The target was a PIN domain-containing protein from Chloroflexota. Its binding site was mostly helical, with nonpolar side chains lying among charged ones and a few loop residues alongside.

Target sequence: MSRVVIDTSVWIRYLIRPSAAIRTLVEDLWLGDSIQVVSAPELQTELQDVLARPNIQRFITRAAGKVLLETLLLKATFLPALGDIPAFTRDPKDDKFIACALAGSACYIITTDADLLVLGTVNRVQIVTPEGFLTAFAAAQSTTQG

Starting design, a 68-residue minibinder: SERERLEKEYIKAIEDLKNLTKNFKKNVAADADAAKEKEENKKTAEELFKKAAKSFARKIERLYNLLQ

Computed backbone of the complex, before any changes:
């Protein structure tokens, strides 16, 4: 089963105006048990902090934010605190996603952030858009049949 | 023992689903006066809850079967 890390901006996009790819990723693949989401306290805290912002709360109901946070705590695979996080990117706020993926042996980081996407691959971790992940996931299913 | 671990996981999964459901209903009630621009978000919240609850129901069933 593919292990993935999902960027905070993708979770927010899911809650506000999900594209078809983001809806499929979350509702069908993750919640349908086809992929495993890996997280860590630092990632959960960032998501909580973003969801608490007034400019975000204008677009997201209490129920939506709370159910996402709770579902992550109950269903995602949580690592221990990541601790010291190396500088992988030009934006230190993004480094935790790479650290989480490496520590959790995730094959993918799914993001729309250009600063992450420009890295392409870090060790064995592929950094992809939601659409790119769905293409790769579909291709992997075909290859395992051959 | 492995059986004791599975029994604890089974009981916890039931409690997690109950708490998820209770918390969702409470938060939906708190959103009763939510602005019109949040209507699409209300639908997303409902779908997320339904899919999450279904995922927990599948987990509970798997644990029940393992305990037979």
């Amino acid at each position: 089963m593919s292990r993935v890390v999902i960027d905070t901006s993708v979770w927010i996009r899911y809650l506000i105006r999900p594209s078809a790819a983001i809806r499929t990723l979350v509702e069908d693949l993750w919640l349908g048990d086809s992929i495993q989401v890996v997280s860590a306290p630092e990632l959960q805290t960032e998501l909580q902090d973003v969801l608490a912002r007034p400019n975000i709360q204008r677009f997201i109901t209490r129920a939506a934010g709370k159910v996402l946070l709770e579902t992550l705590l109950l269903k995602a695979t949580f690592l221990p605190a990541l601790g010291d996080i190396p500088a992988f990117t030009r934006d230190p706020k993004d480094d935790k996603f790479i650290a989480c993926a490496l520590a959790g042996s995730a094959c993918y980081i799914i993001t729309t952030d250009a600063d992450l996407l420009v890295l392409g691959t870090v060790n064995r971790v592929q950094i992809v858009t939601p659409e790119g992940f769905l293409t790769a996931f579909a291709a992997a299913q075909s290859t395992t049949q051959g | 023992s492995e059986r004791e671990r599975l029994e604890k996981e089974y009981i916890k999964a039931i409690e997690d689903l109950k708490n998820l459901t209770k918390n969702f209903k409470k938060n939906v009630a708190a959103d009763a006066d939510a602005a019109k621009e949040k209507e699409e978000n209300k639908k997303t919240a409902e779908e997320l809850f339904k899919k999450a609850a279904k995922s927990f129901a599948r987990k509970i069933e798997r644990l029940y079967n393992l305990l037979q």

The binder met the site with two helices and the loop between them. Each variant changed the working design, meaning the best design up to that point, and was compared with it. All structures and effects of mutations came from computational prediction rather than measurement.

## Variant 1: Ala52 to Ser

When Ala52 to Ser was modeled in the binder's second helix, the complex was stabilized. Alanine had rested against target Thr71, and serine kept that contact while adding a hydrogen bond to it. A hydroxyl probably suited this spot because it gave the threonine a polar partner with little extra bulk. Ser52 was carried forward.

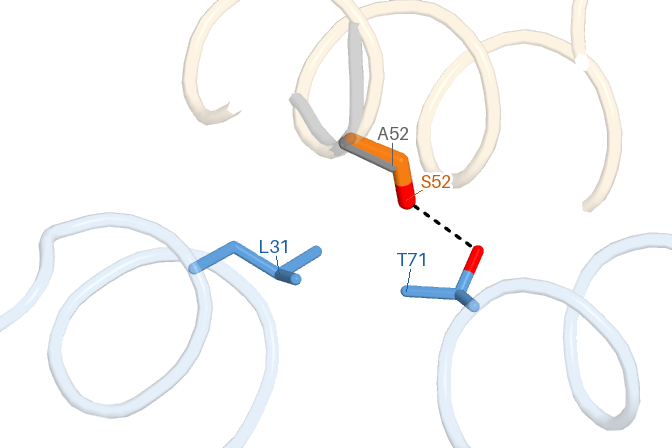
Ala52 to Ser beside target Leu31 and Thr71, with the old side chain in gray, the new one in orange and target residues in blue. Throughout, dashed lines are the polar contacts of just the one model drawn; the text follows the consensus of the predictions, so the two can differ.

## Variant 2: Ser52 to Met

Changing Ser52 to Met gave what was predicted to be a far worse binder. Methionine reached target Leu31 and Val67 as well as Thr71, but gave up the hydrogen bond. The binder's Leu48 and Lys51 gained contacts, while Asn23, Phe24 and Asn27 on its first helix each lost one, suggesting that the longer side chain shifted how the binder sat. Ser52 stayed.

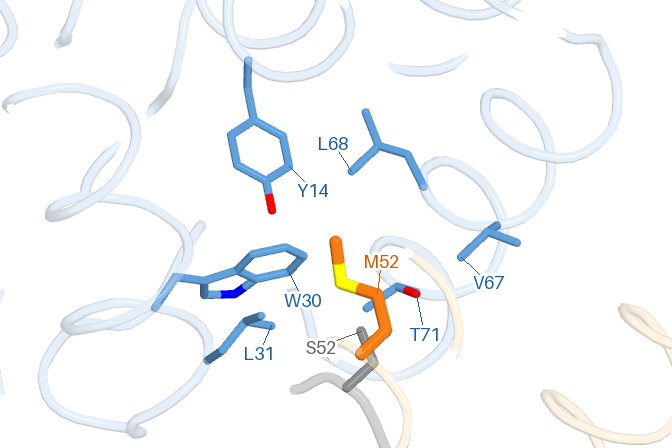
Ser52 to Met among target Tyr14, Trp30, Leu31, Val67, Leu68 and Thr71.

## Variant 3: Lys38 to Pro

With Lys38 to Pro in the binder's loop, predicted binding fell sharply. Lysine had hydrogen-bonded to the backbone of target Gln57 and lain along target Arg58 through Thr61, whereas proline made no lasting contact. The binder's Phe24, Asn27 and Asp31 also lost contacts. Proline lacks lysine's reach and restricts the backbone, either of which may have mattered in this working design. Lys38 was retained.

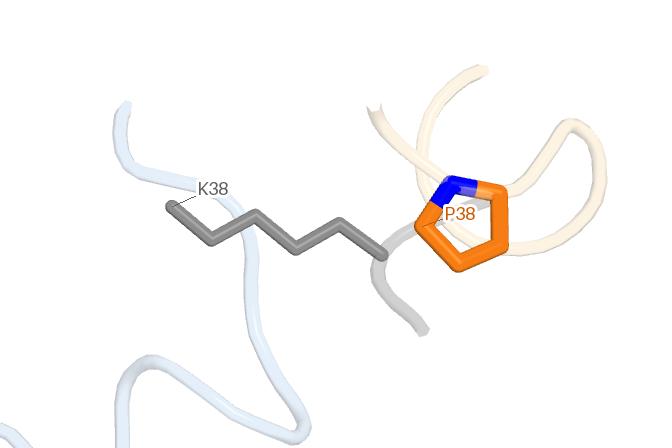
Lys38 to Pro, with the old binder laid onto the new pose and no target residue near enough to be drawn.

## Variant 4: Thr44 to Val

For Thr44 to Val in the second helix, the predicted outcome was a gain of affinity. Threonine had touched target Tyr14, and valine extended this to Leu15 and Pro18. The two side chains are nearly the same shape, but valine has a methyl in place of the hydroxyl, which likely made it a better match for this nonpolar patch. Val44 joined the working design.

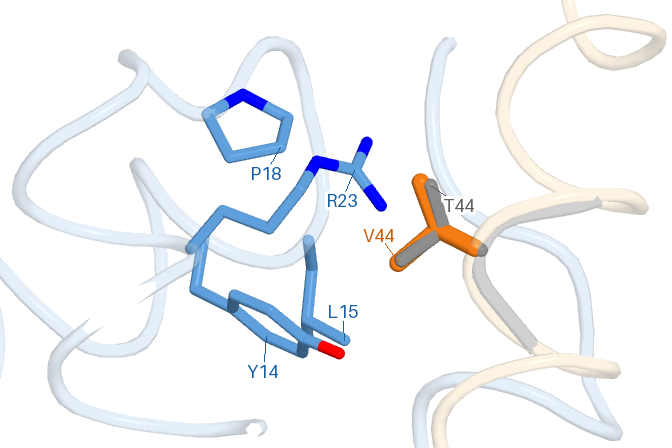
Thr44 to Val near target Tyr14, Leu15, Pro18 and Arg23.

## Variant 5: Asn27 to Tyr

Modeling Asn27 to Tyr in the first helix strongly destabilized the complex. Tyrosine kept asparagine's contacts with target Arg62, Ala63 and Lys66 and added a hydrogen bond to Glu70. However, binder Leu20 came away from target Glu70, and binder Phe49 from target Val67. Making room for the ring may have cost more than the new bond returned, and Asn27 was kept.

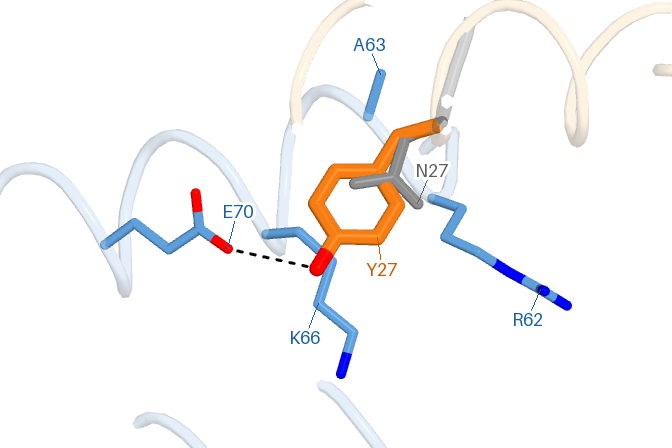
Asn27 to Tyr with target Arg62, Ala63, Lys66 and Glu70.

## Variant 6: Lys51 to Arg

Lys51 to Arg, in the second helix, was expected to make a much poorer binder. Arginine preserved lysine's salt bridge to target Asp28 and its contact with Leu31, and it also touched Glu27 and hydrogen-bonded to that residue's backbone. Only the contact between binder Ala45 and target Ala63 was lost, so the contacts did not explain the size of the drop. Lys51 remained.

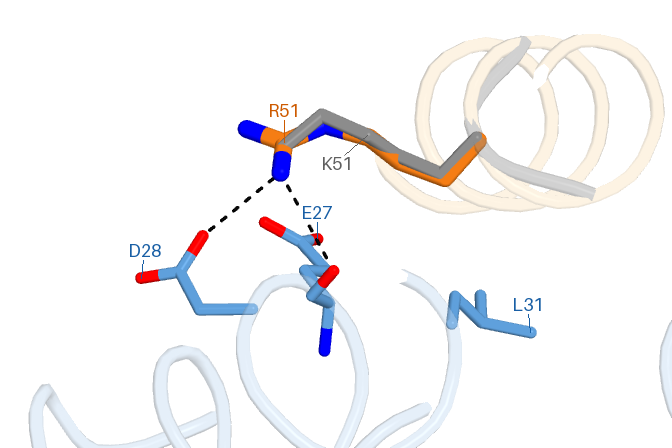
Lys51 to Arg facing target Glu27, Asp28 and Leu31.

## Variant 7: Asn41 to Ser

Asn41 to Ser, early in the second helix, raised predicted binding. Serine kept the hydrogen bonds to the backbone of target Leu15 and Thr61 and the contact with Ile60, though it dropped a further bond to Thr61 and a contact with Phe59. Next door, binder Glu40 gained a contact with target Arg17 and a salt bridge to Arg23. The smaller residue may have let this end of the helix settle more comfortably. Ser41 was adopted.

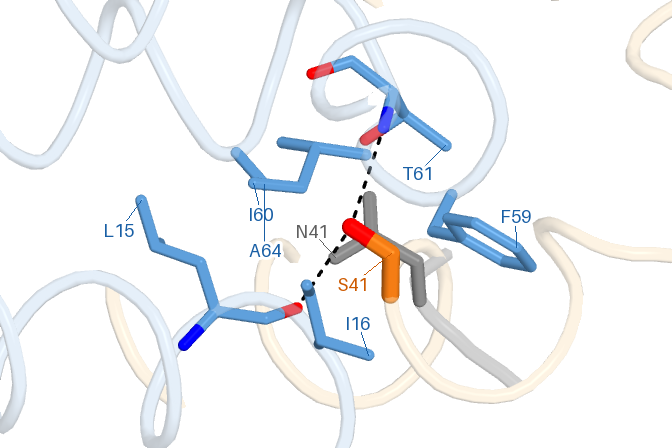
Asn41 to Ser among target Leu15, Ile16, Phe59, Ile60, Thr61 and Ala64.

## Variant 8: Asp31 to Glu

The prediction for Asp31 to Glu, in the first helix, was a loss of affinity. Aspartate had hydrogen-bonded to the backbone of both Arg62 and Ala63, at the start of a target helix. Glutamate still touched target Thr61 and Arg62 but lost the bond to Ala63, and binder Asn27 no longer packed against target Arg62. The extra methylene probably carried the carboxylate beyond its best position. Asp31 stayed.

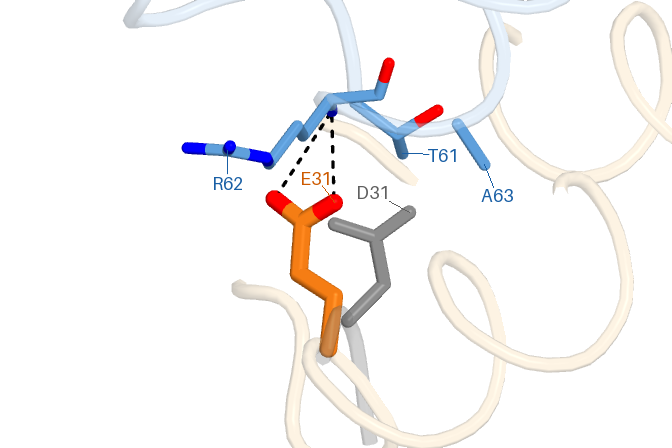
Asp31 to Glu beside target Thr61, Arg62 and Ala63.

## Variant 9: Glu40 to Ile

When Glu40 to Ile was modeled in the second helix, the complex was essentially unaffected. Isoleucine kept the contact with target Arg17 but could not form the salt bridge to Arg23. That bridge therefore seemed to contribute little, and was probably not the main reason Ser41 had helped. The working design kept Glu40.

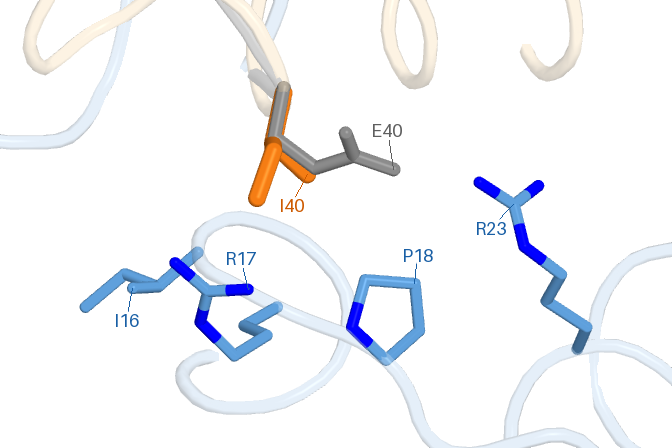
Glu40 to Ile near target Ile16, Arg17, Pro18 and Arg23.

## Variant 10: Lys42 to Gly

Lys42 to Gly, also in the second helix, was predicted to be a roughly neutral change. Both residues only grazed target Thr61, so removing the side chain took little from the interface. Glycine tends to weaken helices, but no clear penalty appeared here. The mutation was not carried forward.

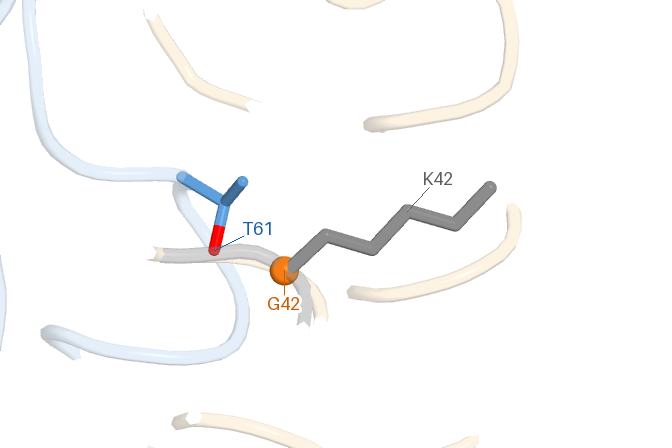
Lys42 to Gly beside target Thr61.

## Variant 11: Ala45 to Arg

With Ala45 to Arg in the second helix, computed binding dropped far below that of the working design. Alanine had fitted against target Ala63 and Ala64, while arginine touched only Ala64. Contacts shifted along the binder's first helix too: Leu20 moved from target Glu70 to Leu74, Asn23 and Asp31 gained contacts, and Phe24 and Asn27 lost them. Such a close approach likely left too little room for arginine, and Ala45 was retained.

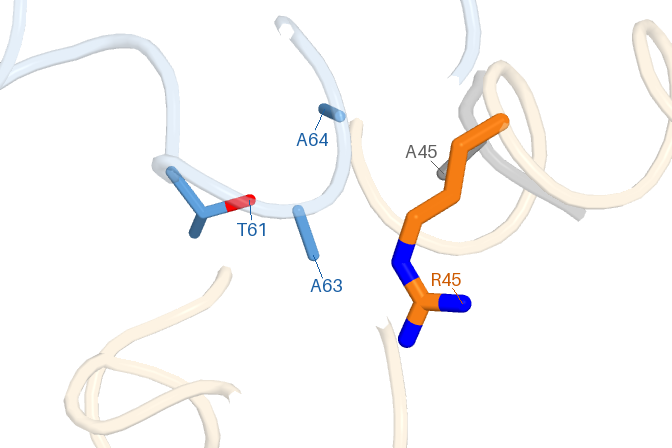
Ala45 to Arg with target Thr61, Ala63 and Ala64.

## Variant 12: Lys42 to Glu

For Lys42 to Glu, the computed result was lower affinity. Like lysine, glutamate hardly reached target Thr61, and the one new contact, from binder Glu37 to target Phe59, did not account for the decline. Since glycine had been tolerated here, the added negative charge was a likelier cause than the missing lysine. Lys42 stayed.

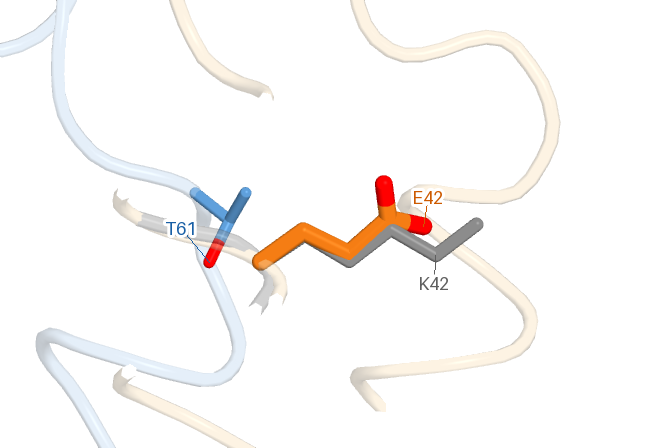
Lys42 to Glu next to target Thr61.

## Variant 13: Leu20 to Met

Leu20 to Met, in the first helix, left the modeled complex about as stable as before. Methionine lay against target Glu70 as leucine had, although packing was lost between binder Phe24 and target Val67 and between binder Ser52 and target Thr71. The position seemed to accept either of these similarly sized nonpolar residues. Leu20 was kept.

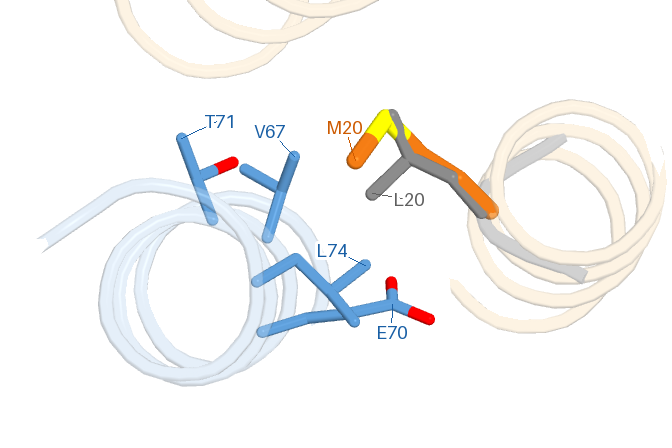
Leu20 to Met near target Val67, Glu70, Thr71 and Leu74.

## Variant 14: Ser52 to Trp

Ser52 to Trp produced a much weaker binder in the prediction. Tryptophan still touched and hydrogen-bonded to target Thr71, and it also reached Leu74. Farther along the helix, however, binder Ser55 lost its hydrogen bond to target Lys75, and binder Arg58 lost its bond to the backbone of target Leu31. Together with the methionine result, this pointed to bulk as the problem, even with a bond to Thr71 in place. Ser52 remained.

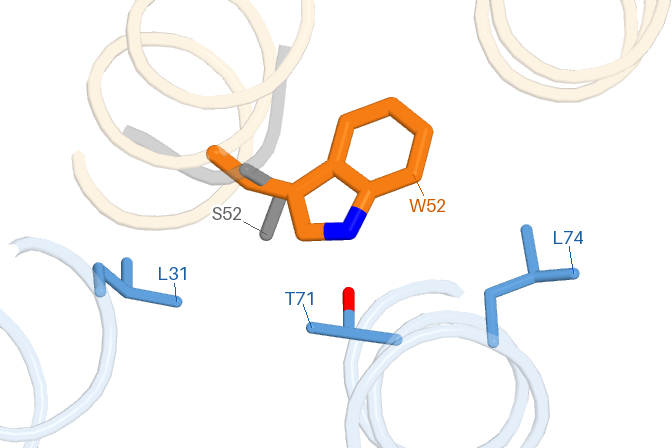
Ser52 to Trp among target Leu31, Thr71 and Leu74.

## Variant 15: Lys38 to Pro

Lys38 to Pro, now made in a working design containing Val44 and Ser41, left predicted binding about level. Proline kept contacts with target Phe59 and Thr61 but lost lysine's others, and binder Glu37 lost its packing and salt bridge with target Arg58. The two intervening mutations may have anchored the neighboring helix well enough to make the loop less critical than before, though neither could be credited alone. Lys38 stayed.

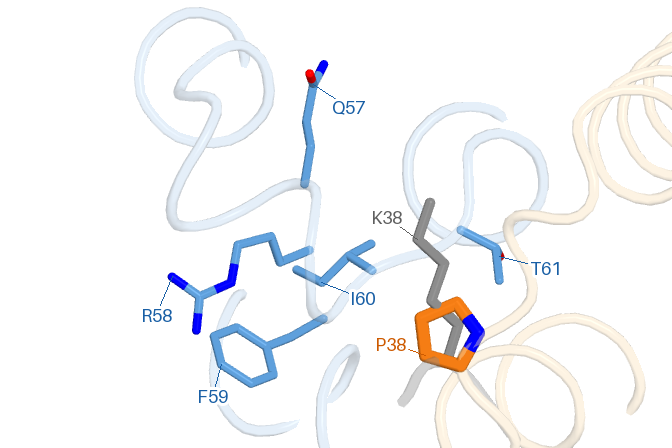
Lys38 to Pro alongside target Gln57, Arg58, Phe59, Ile60 and Thr61.

## Variant 16: Arg58 to Lys

For Arg58 to Lys in the binder's second helix, no real change in affinity was predicted. Arginine had formed a salt bridge with target Asp33 and a hydrogen bond to the backbone of Leu31, while lysine found no consistent partner. These polar links at the edge of the site probably added little, as often happens where water competes for them. The mutation was not adopted.

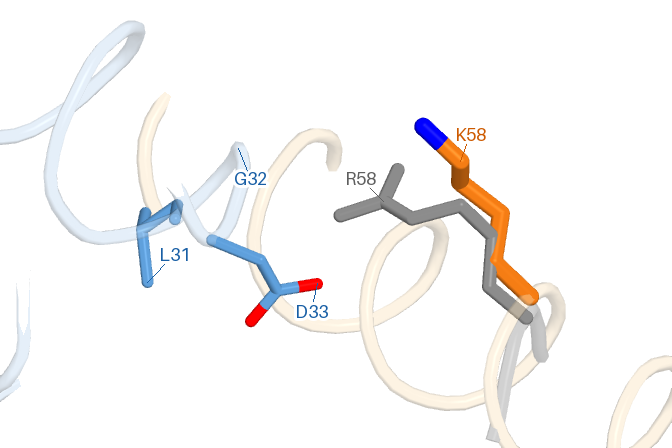
Binder Arg58 to Lys near target Leu31, Gly32 and Asp33.

## The final design and what the target favored

The best design combined Ala52 to Ser, Thr44 to Val and Asn41 to Ser. It was predicted to bind far better than the starting design, with a confidently modeled interface.

Final sequence: SERERLEKEYIKAIEDLKNLTKNFKKNVAADADAAKEKEESKKVAEELFKKSAKSFARKIERLYNLLQ

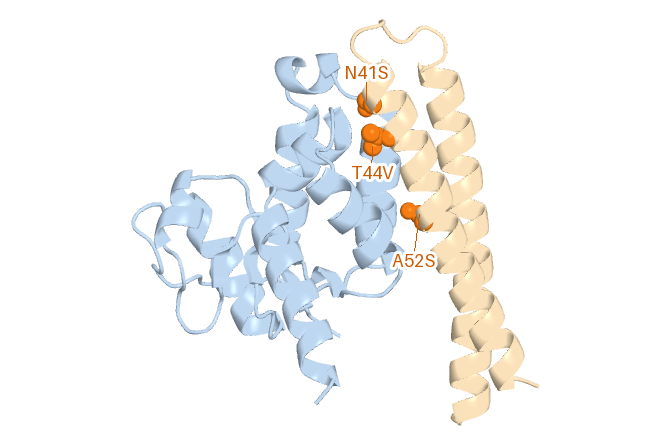
The whole final complex, with the target in pale blue, the binder in pale orange and side chains that differ from the start as orange spheres.

The predictions favored a close-fitting second helix with compact side chains at key binder positions: serine at 41 to bond to the target's backbone, nonpolar valine at 44 against target Tyr14, Leu15 and Pro18, alanine at 45, and serine at 52 to pair with target Thr71. Binder Phe24, Leu48, Phe49 and Phe56 supplied further nonpolar packing, though none was mutated. At two charged positions the exact residue mattered, with aspartate preferred at 31 for its two backbone bonds and lysine at 51 opposite target Asp28.

Binder positions 20, 40 and 58 tolerated the replacements tried, while 38 accepted proline only in the later design. The predictions argued against bulky residues at 27, 45 and 52, and against glutamate at 42. Overall, they favored side chains that matched the local chemistry and fitted the available space over larger ones that made new contacts at the expense of existing ones.